# Fitting a nanobody to a UPF0033 domain

How does a binder cover a greasy patch that has charged side chains mixed in? This site on the UPF0033 domain-containing protein from a SAR202 cluster bacterium is mostly helical, with prolines and methionines alongside aspartate, lysine and arginine. Burying nonpolar surface is generally favorable, but burying a polar group without a partner is costly.

Target sequence: MELDVRGEICPYPMMKAVDAMKQLKGSDSVVVITDHAPCLDTIPPQAGRFGYTCEIEESGGAEWTIKLIPNGGVS

Starting nanobody (VHH) sequence: QVQLQESGGGSVQAGGSLRLSCVASGSTSSINSMDWYRQAPGKQRELVAGINSNGRIYYGDFVKGRFTISRDNAKNTVYLQMDSLKPEDTAVYYCAALTMTADYDFGLYWGHGTQVTVSS

The two are predicted to dock like this:
Amino acid sequence: MELDVRGEICPYPMMKAVDAMKQLKGSDSVVVITDHAPCLDTIPPQAGRFGYTCEIEESGGAEWTIKLIPNGGVS
Amino acid sequence: QVQLQESGGGSVQAGGSLRLSCVASGSTSSINSMDWYRQAPGKQRELVAGINSNGRIYYGDFVKGRFTISRDNAKNTVYLQMDSLKPEDTAVYYCAALTMTADYDFGLYWGHGTQVTVSS
């Protein structure tokens, strides 16, 4: 599942990421695309609550991709 | 059901300092984060600083080391120390609390705001 939250500020990107992990229950990854640097501190702490791990990739131009990956994988 | 009360706003000259306080009351055990936002007339609200329940701190880009957020858990209070103030920091500053239940339902609560005015 891809969440494009560019242009959004706290707390909304984190709330959307949590809602997605709650809905999916580990059946798929959540990919968050953001241009709001505080997301790098607000989103990762939530992943473990849902059995997800978190990887962050910098896209350049003050953009980040936050990948929330189920611990058991998507397969 | 969280109530938030800001204090510490006022008028200062450029280069001055102010310390804002926000006291949370009510059902505070569910608070996931406490944040400061600001809004100047005709502008979009923007994040100033925040602190989440695990102690992670984050700042808006414009802060550039001039402001510091801190928390006193015993008093359910967050502080914003604002140094090297500029006229462009003039705004109403709002405290916000985000709650999250055990079922991951969110509540978003706002204070009434406190005016900060920086004159050149």

Numbering is sequential along each chain and follows no antibody scheme. All structures and binding outcomes here are computed, not measured. Each mutant is made from the reference, the best design so far, and compared with it.

## N54F

Q: Binder N54, in CDR2, only grazes target P45. Does N54F leave predicted binding better or worse?

A: Far worse, so N54 stays. The mutant cannot be placed confidently on the target, and such a faint original contact does not explain the loss.

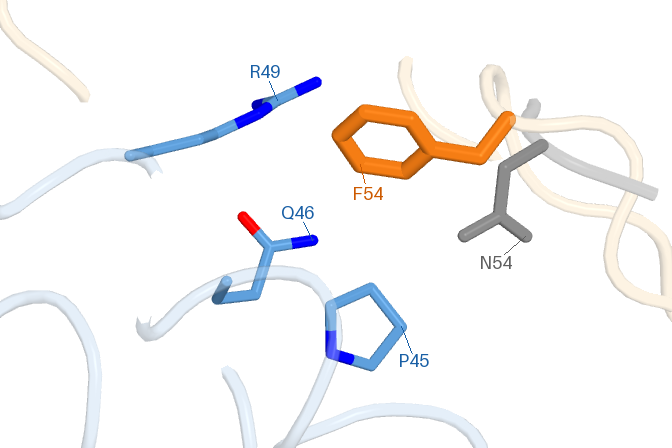
N54F is shown with the old side chain in gray, the new in orange, and target P45, Q46 and R49 in blue. In every panel, a dashed line is a polar contact in that particular model; the text goes by what most predictions agree on, which may be fewer bonds.

## L108Y

Q: Binder L108, in CDR3, rests against target P11. Is L108Y a neutral change?

A: No, it is predicted to be very detrimental, and is dropped. No reliable complex emerges. A large ring bearing a hydroxyl may fit poorly against this nonpolar proline.

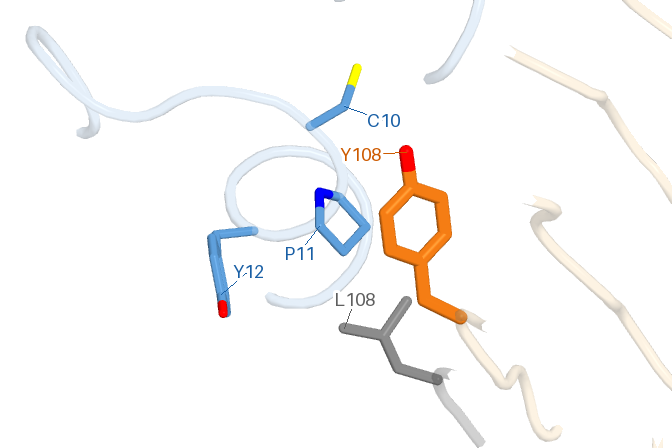
L108Y is shown with target C10, P11 and Y12.

## R56N

Q: Binder R56, in CDR2, forms a salt bridge with target D41, lies against D41 and P45, and hydrogen-bonds to the L40 backbone. Would R56N be expected to raise or lower binding?

A: Neither; predicted binding is about equal, and the reference stands. N56 hydrogen-bonds to the target's D41 backbone, while binder N52 loses its bond there and binder M100 leaves target R49. The salt bridge seems dispensable.

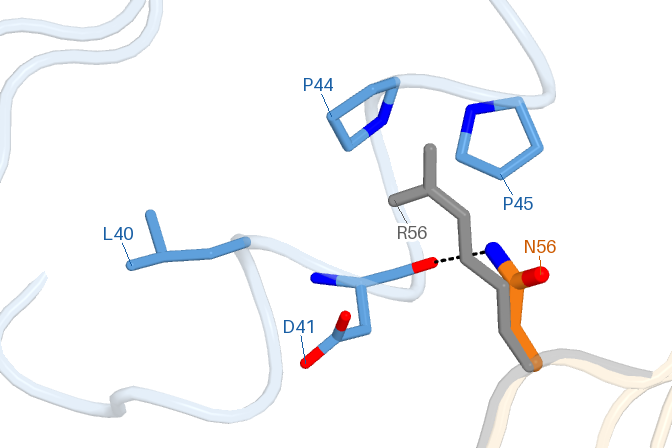
R56N is shown with target L40, D41, P44 and P45.

## D105G

Q: Binder D105, in CDR3, forms a salt bridge with target K22. What's the likely effect of D105G?

A: A large predicted loss in binding, so D105 stays. The mutant's placement is uncertain. Glycine removes the charge and loosens the backbone, and either could be responsible.

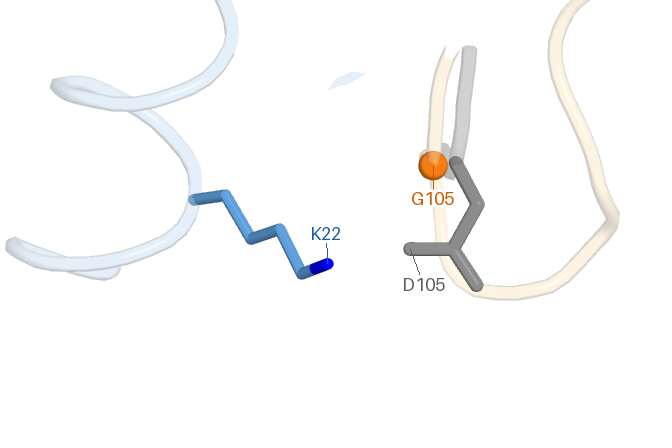
D105G is shown with target K22.

## N32W

Q: Binder N32, in CDR1, lightly brushes target M14, Q46 and R49. Is computed binding lower or higher after N32W?

A: Much lower, and the change is discarded. No dependable binding arrangement is found, perhaps because tryptophan is too large for the space.

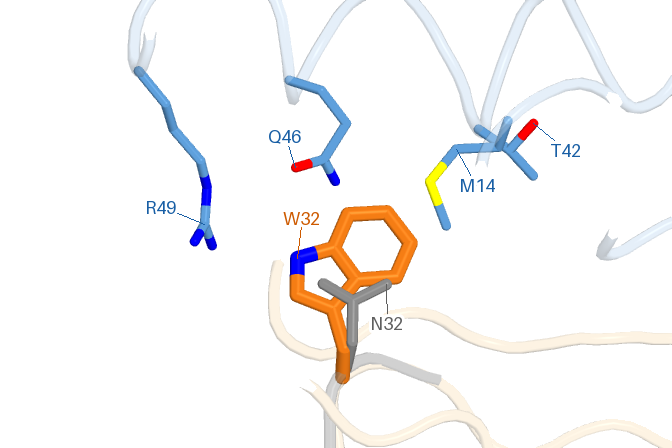
N32W is shown with target M14, T42, Q46 and R49.

## Y58I

Q: Binder Y58, in CDR2, lies across target P38, D41 and T42. Does Y58I make modelled binding better or worse?

A: Far worse, so tyrosine stays. The complex is too uncertain to read, but a short, branched side chain probably cannot cover what the flat ring does.

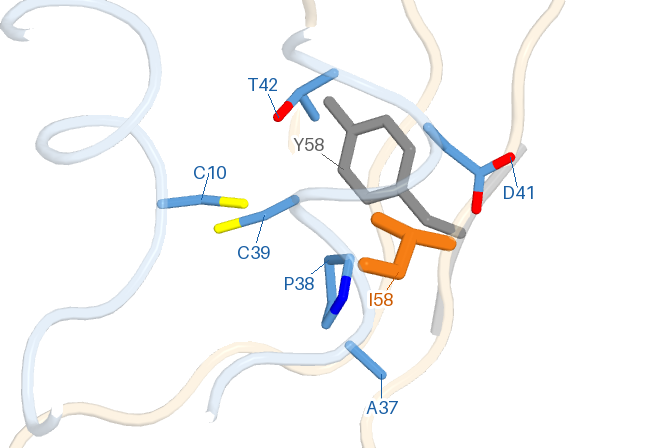
Y58I is shown with target C10, P38, D41 and T42.

## Y58N

Q: Y58N swaps that same ring, against target P38, D41 and T42, for a small amide. Is this neutral for binding?

A: No, it is strongly detrimental in the prediction, and is not kept. The binder has no clear placement. Hydrogen-bonding ability alone seems no substitute for the ring.

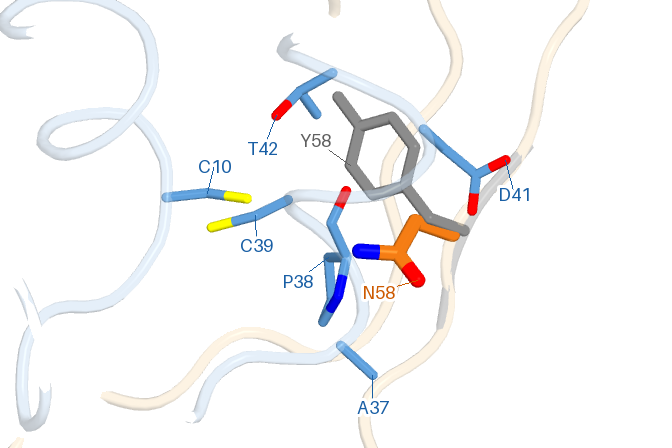
Y58N is shown with target C10, P38, D41 and T42.

## L108F

Q: L108F puts a purely nonpolar ring where the binder's leucine meets target P11. Would it be expected to raise or lower binding?

A: Lower it, most likely, so leucine stays. F108 touches target C10 and P11, but the binder shifts. Its Y58 gains a hydrogen bond to target D41, while its framework residues Y37 and L47 lose contact with target C10, including Y37's hydrogen bond to that backbone. The extra bulk may lever the framework away.

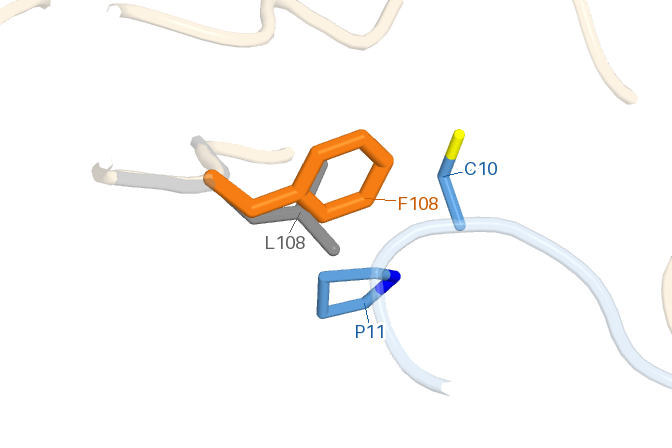
L108F is shown with target C10 and P11.

## N52L

Q: Binder N52, in CDR2, hydrogen-bonds to the backbone of target D41. What's the likely effect of N52L?

A: A predicted gain in binding, and this mutant becomes the reference. L52 settles against target T42, and binder R56 loses its hydrogen bond to the target's L40 backbone. Nonpolar packing may be worth more here than hydrogen bonds that water could supply equally well.

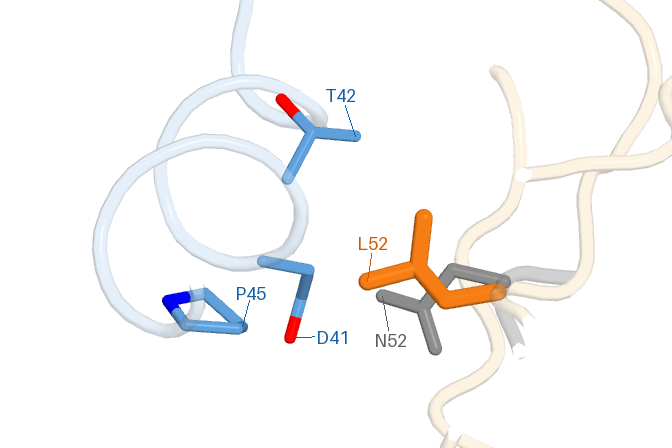
N52L is shown with target D41, T42 and P45.

## I57L

Q: Binder I57, in CDR2, scarcely reaches target D41. Does I57L leave predicted binding better or worse than the new reference?

A: Neither; it looks about equal, and I57 stays. L57 is similarly remote, although binder R56 loses contact with target P45. Swapping isomers so far out probably matters little.

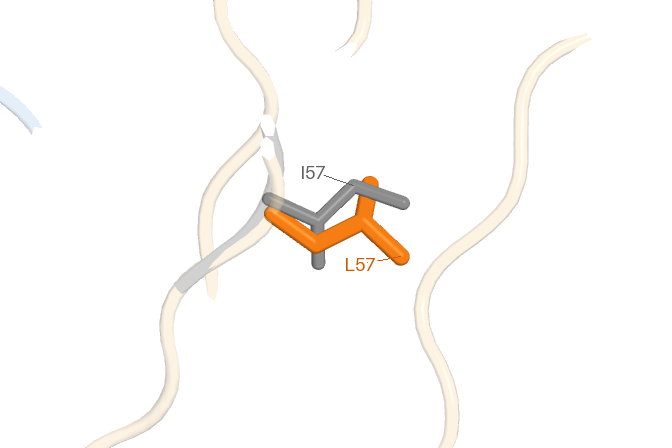
I57L is shown with no target residue close enough to draw.

## Y58N alongside L52

Q: In the starting design, binder Y58 covers target P38, D41 and T42. With L52 now in the binder, is Y58N a neutral change?

A: No, predicted binding again falls steeply, and Y58 stays. No trustworthy complex appears, suggesting that the new leucine cannot make up for the missing ring.

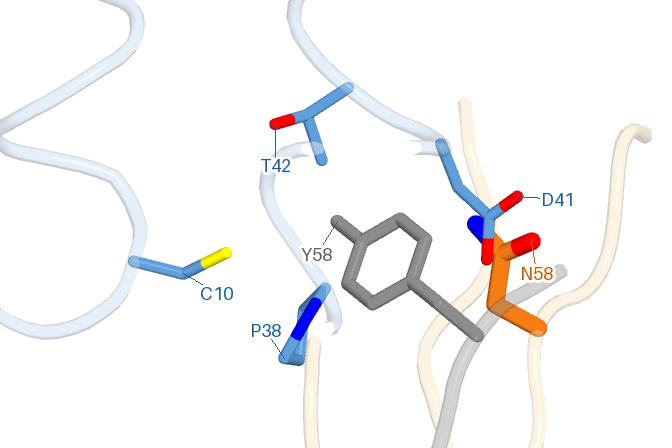
Y58N is shown near target C10, P38, D41 and T42.

## R56I

Q: In the current reference, binder R56 leans on target D41 and P45. Would R56I be expected to raise or lower binding?

A: Neither; predicted binding hardly moves, and R56 stays. I56 keeps only the P45 contact. As with R56N, a positive charge appears unnecessary here.

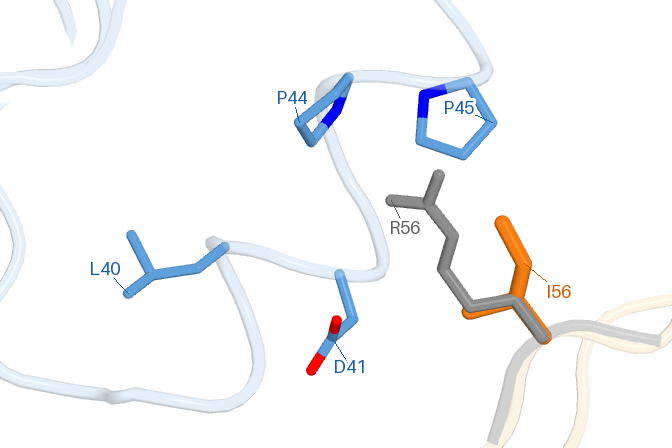
R56I is shown with target L40, D41, P44 and P45.

## Y104F

Q: Binder Y104, in CDR3, nestles against target V18, R49 and F50. What's the likely effect of Y104F?

A: No real change in computed binding, so the reference stands. F104 keeps the same partners, which suggests that the ring does the work and the hydroxyl adds little.

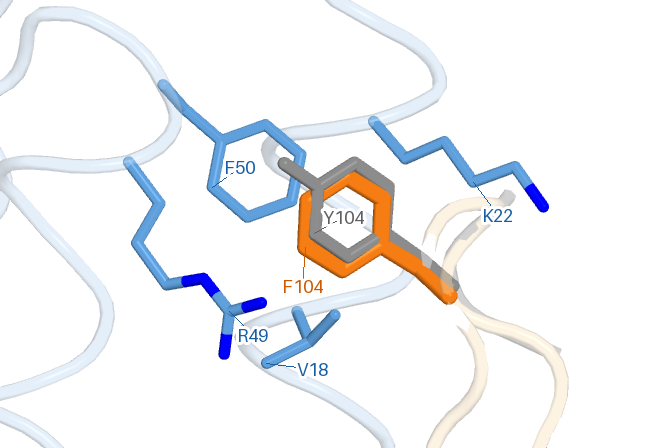
Y104F is shown with target V18, K22, R49 and F50.

## L108V

Q: L108V shortens the binder side chain that meets target P11. Is predicted binding lower or higher afterward?

A: Lower, so L108 stays. V108 touches target M15 instead of P11, and binder R56 gains a hydrogen bond to the target's D41 backbone. Valine may be too short to reach the proline, whereas the aromatic replacements may be too bulky.

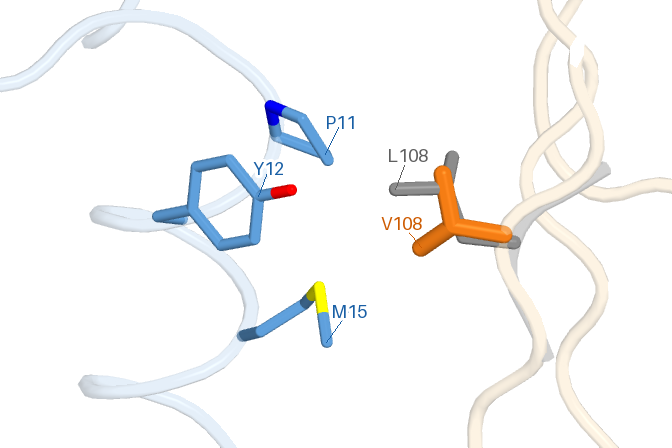
L108V is shown with target P11, Y12 and M15.

## N54V

Q: N54V puts a small, branched side chain where the binder's asparagine skims target P45. Is modelled binding better or worse?

A: Far worse, and N54 stays. The complex is again uncertain, and contacts offer no explanation. Since valine and phenylalanine both fare badly, asparagine's polarity or backbone preferences may support the CDR2 turn.

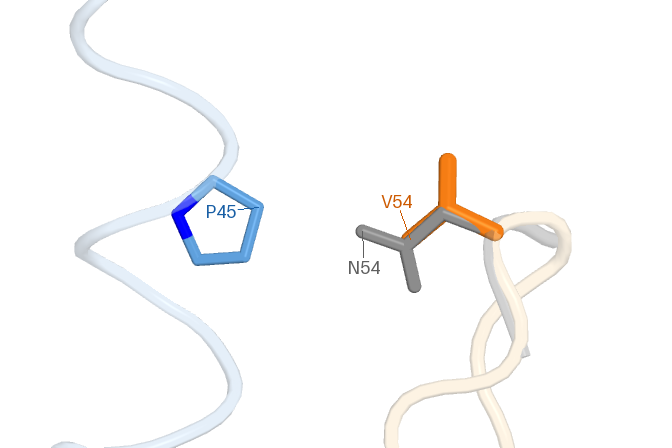
N54V is shown with target P45.

## Y58D

Q: Y58D places a carboxylate where the binder's ring meets target P38, D41 and T42. Is it neutral as far as binding goes?

A: No, it is predicted to be highly detrimental, and is dropped. No convincing placement results. Repulsion from target D41 may contribute, but losing the ring is what every change here shares.

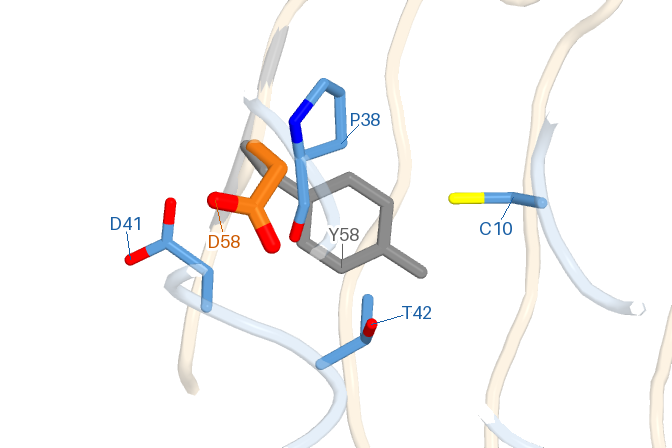
Y58D is shown with target C10, P38, D41 and T42.

## N32L

Q: Binder N32 makes only glancing contact with target M14, Q46 and R49. Is predicted binding lower or higher after N32L?

A: Higher, and this mutant becomes the reference. L32 presses against target M14, and binder Y58 gains contact with target C10. Binder L52, L98 and F106 lose their contacts with target T42, P11 and M14, respectively. Leucine probably gives the methionine a nonpolar partner without tryptophan's bulk.

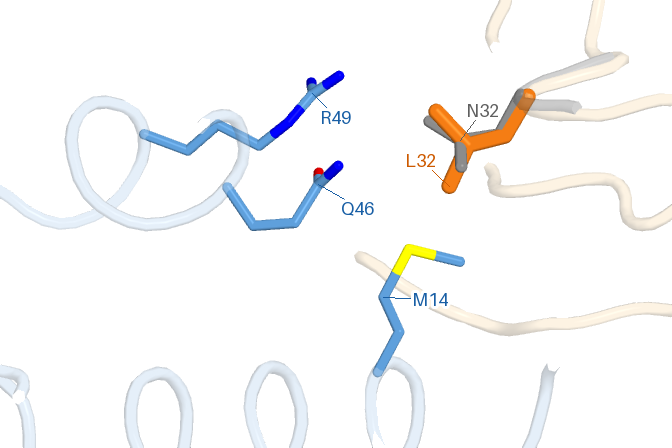
N32L is shown with target M14, Q46 and R49.

## N32L and N52L together

The best design carries N32L and N52L. Its predicted binding is far better than the starting design's, though confidence in the modelled interface is only moderate.

Final sequence: QVQLQESGGGSVQAGGSLRLSCVASGSTSSILSMDWYRQAPGKQRELVAGILSNGRIYYGDFVKGRFTISRDNAKNTVYLQMDSLKPEDTAVYYCAALTMTADYDFGLYWGHGTQVTVSS

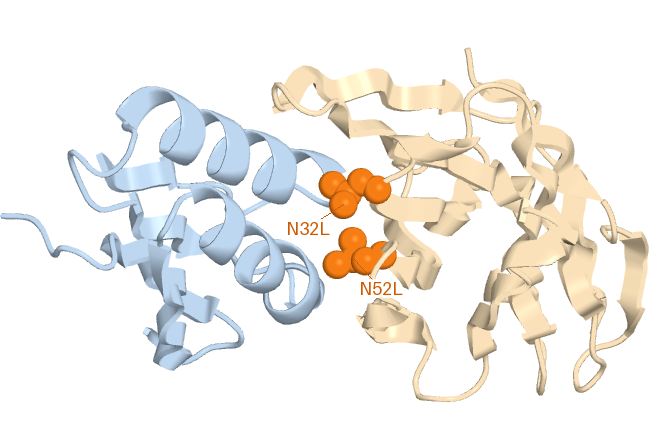
The whole complex is shown with the target in pale blue, the binder in pale orange, and the N32L and N52L side chains as orange spheres.

## What this target wants from a binder

The predictions favor medium-sized nonpolar side chains against the target's helices: leucine at binder position 32 for target M14, at 52 for the T42 and P45 region, and at 108 for P11. They also favor keeping the binder's Y58 ring across target C10, P38, D41 and T42, its acidic D105 opposite target K22, and its N54, despite that residue's minimal contact. At binder position 104, tyrosine and phenylalanine serve about equally.

Binder Y37 and L47 hold the target loop around C10, while binder L98 and F106 cover target M15. These positions are untested, so their importance is inferred from contacts alone. Binder positions 56 and 57 tolerate the changes tried, without gain.

The predictions argue against giving the binder tryptophan at 32, phenylalanine or valine at 54, a smaller nonaromatic residue at 58, glycine at 105, or valine or an aromatic ring at 108. Added nonpolar surface appears to help only where its size and shape suit the spot.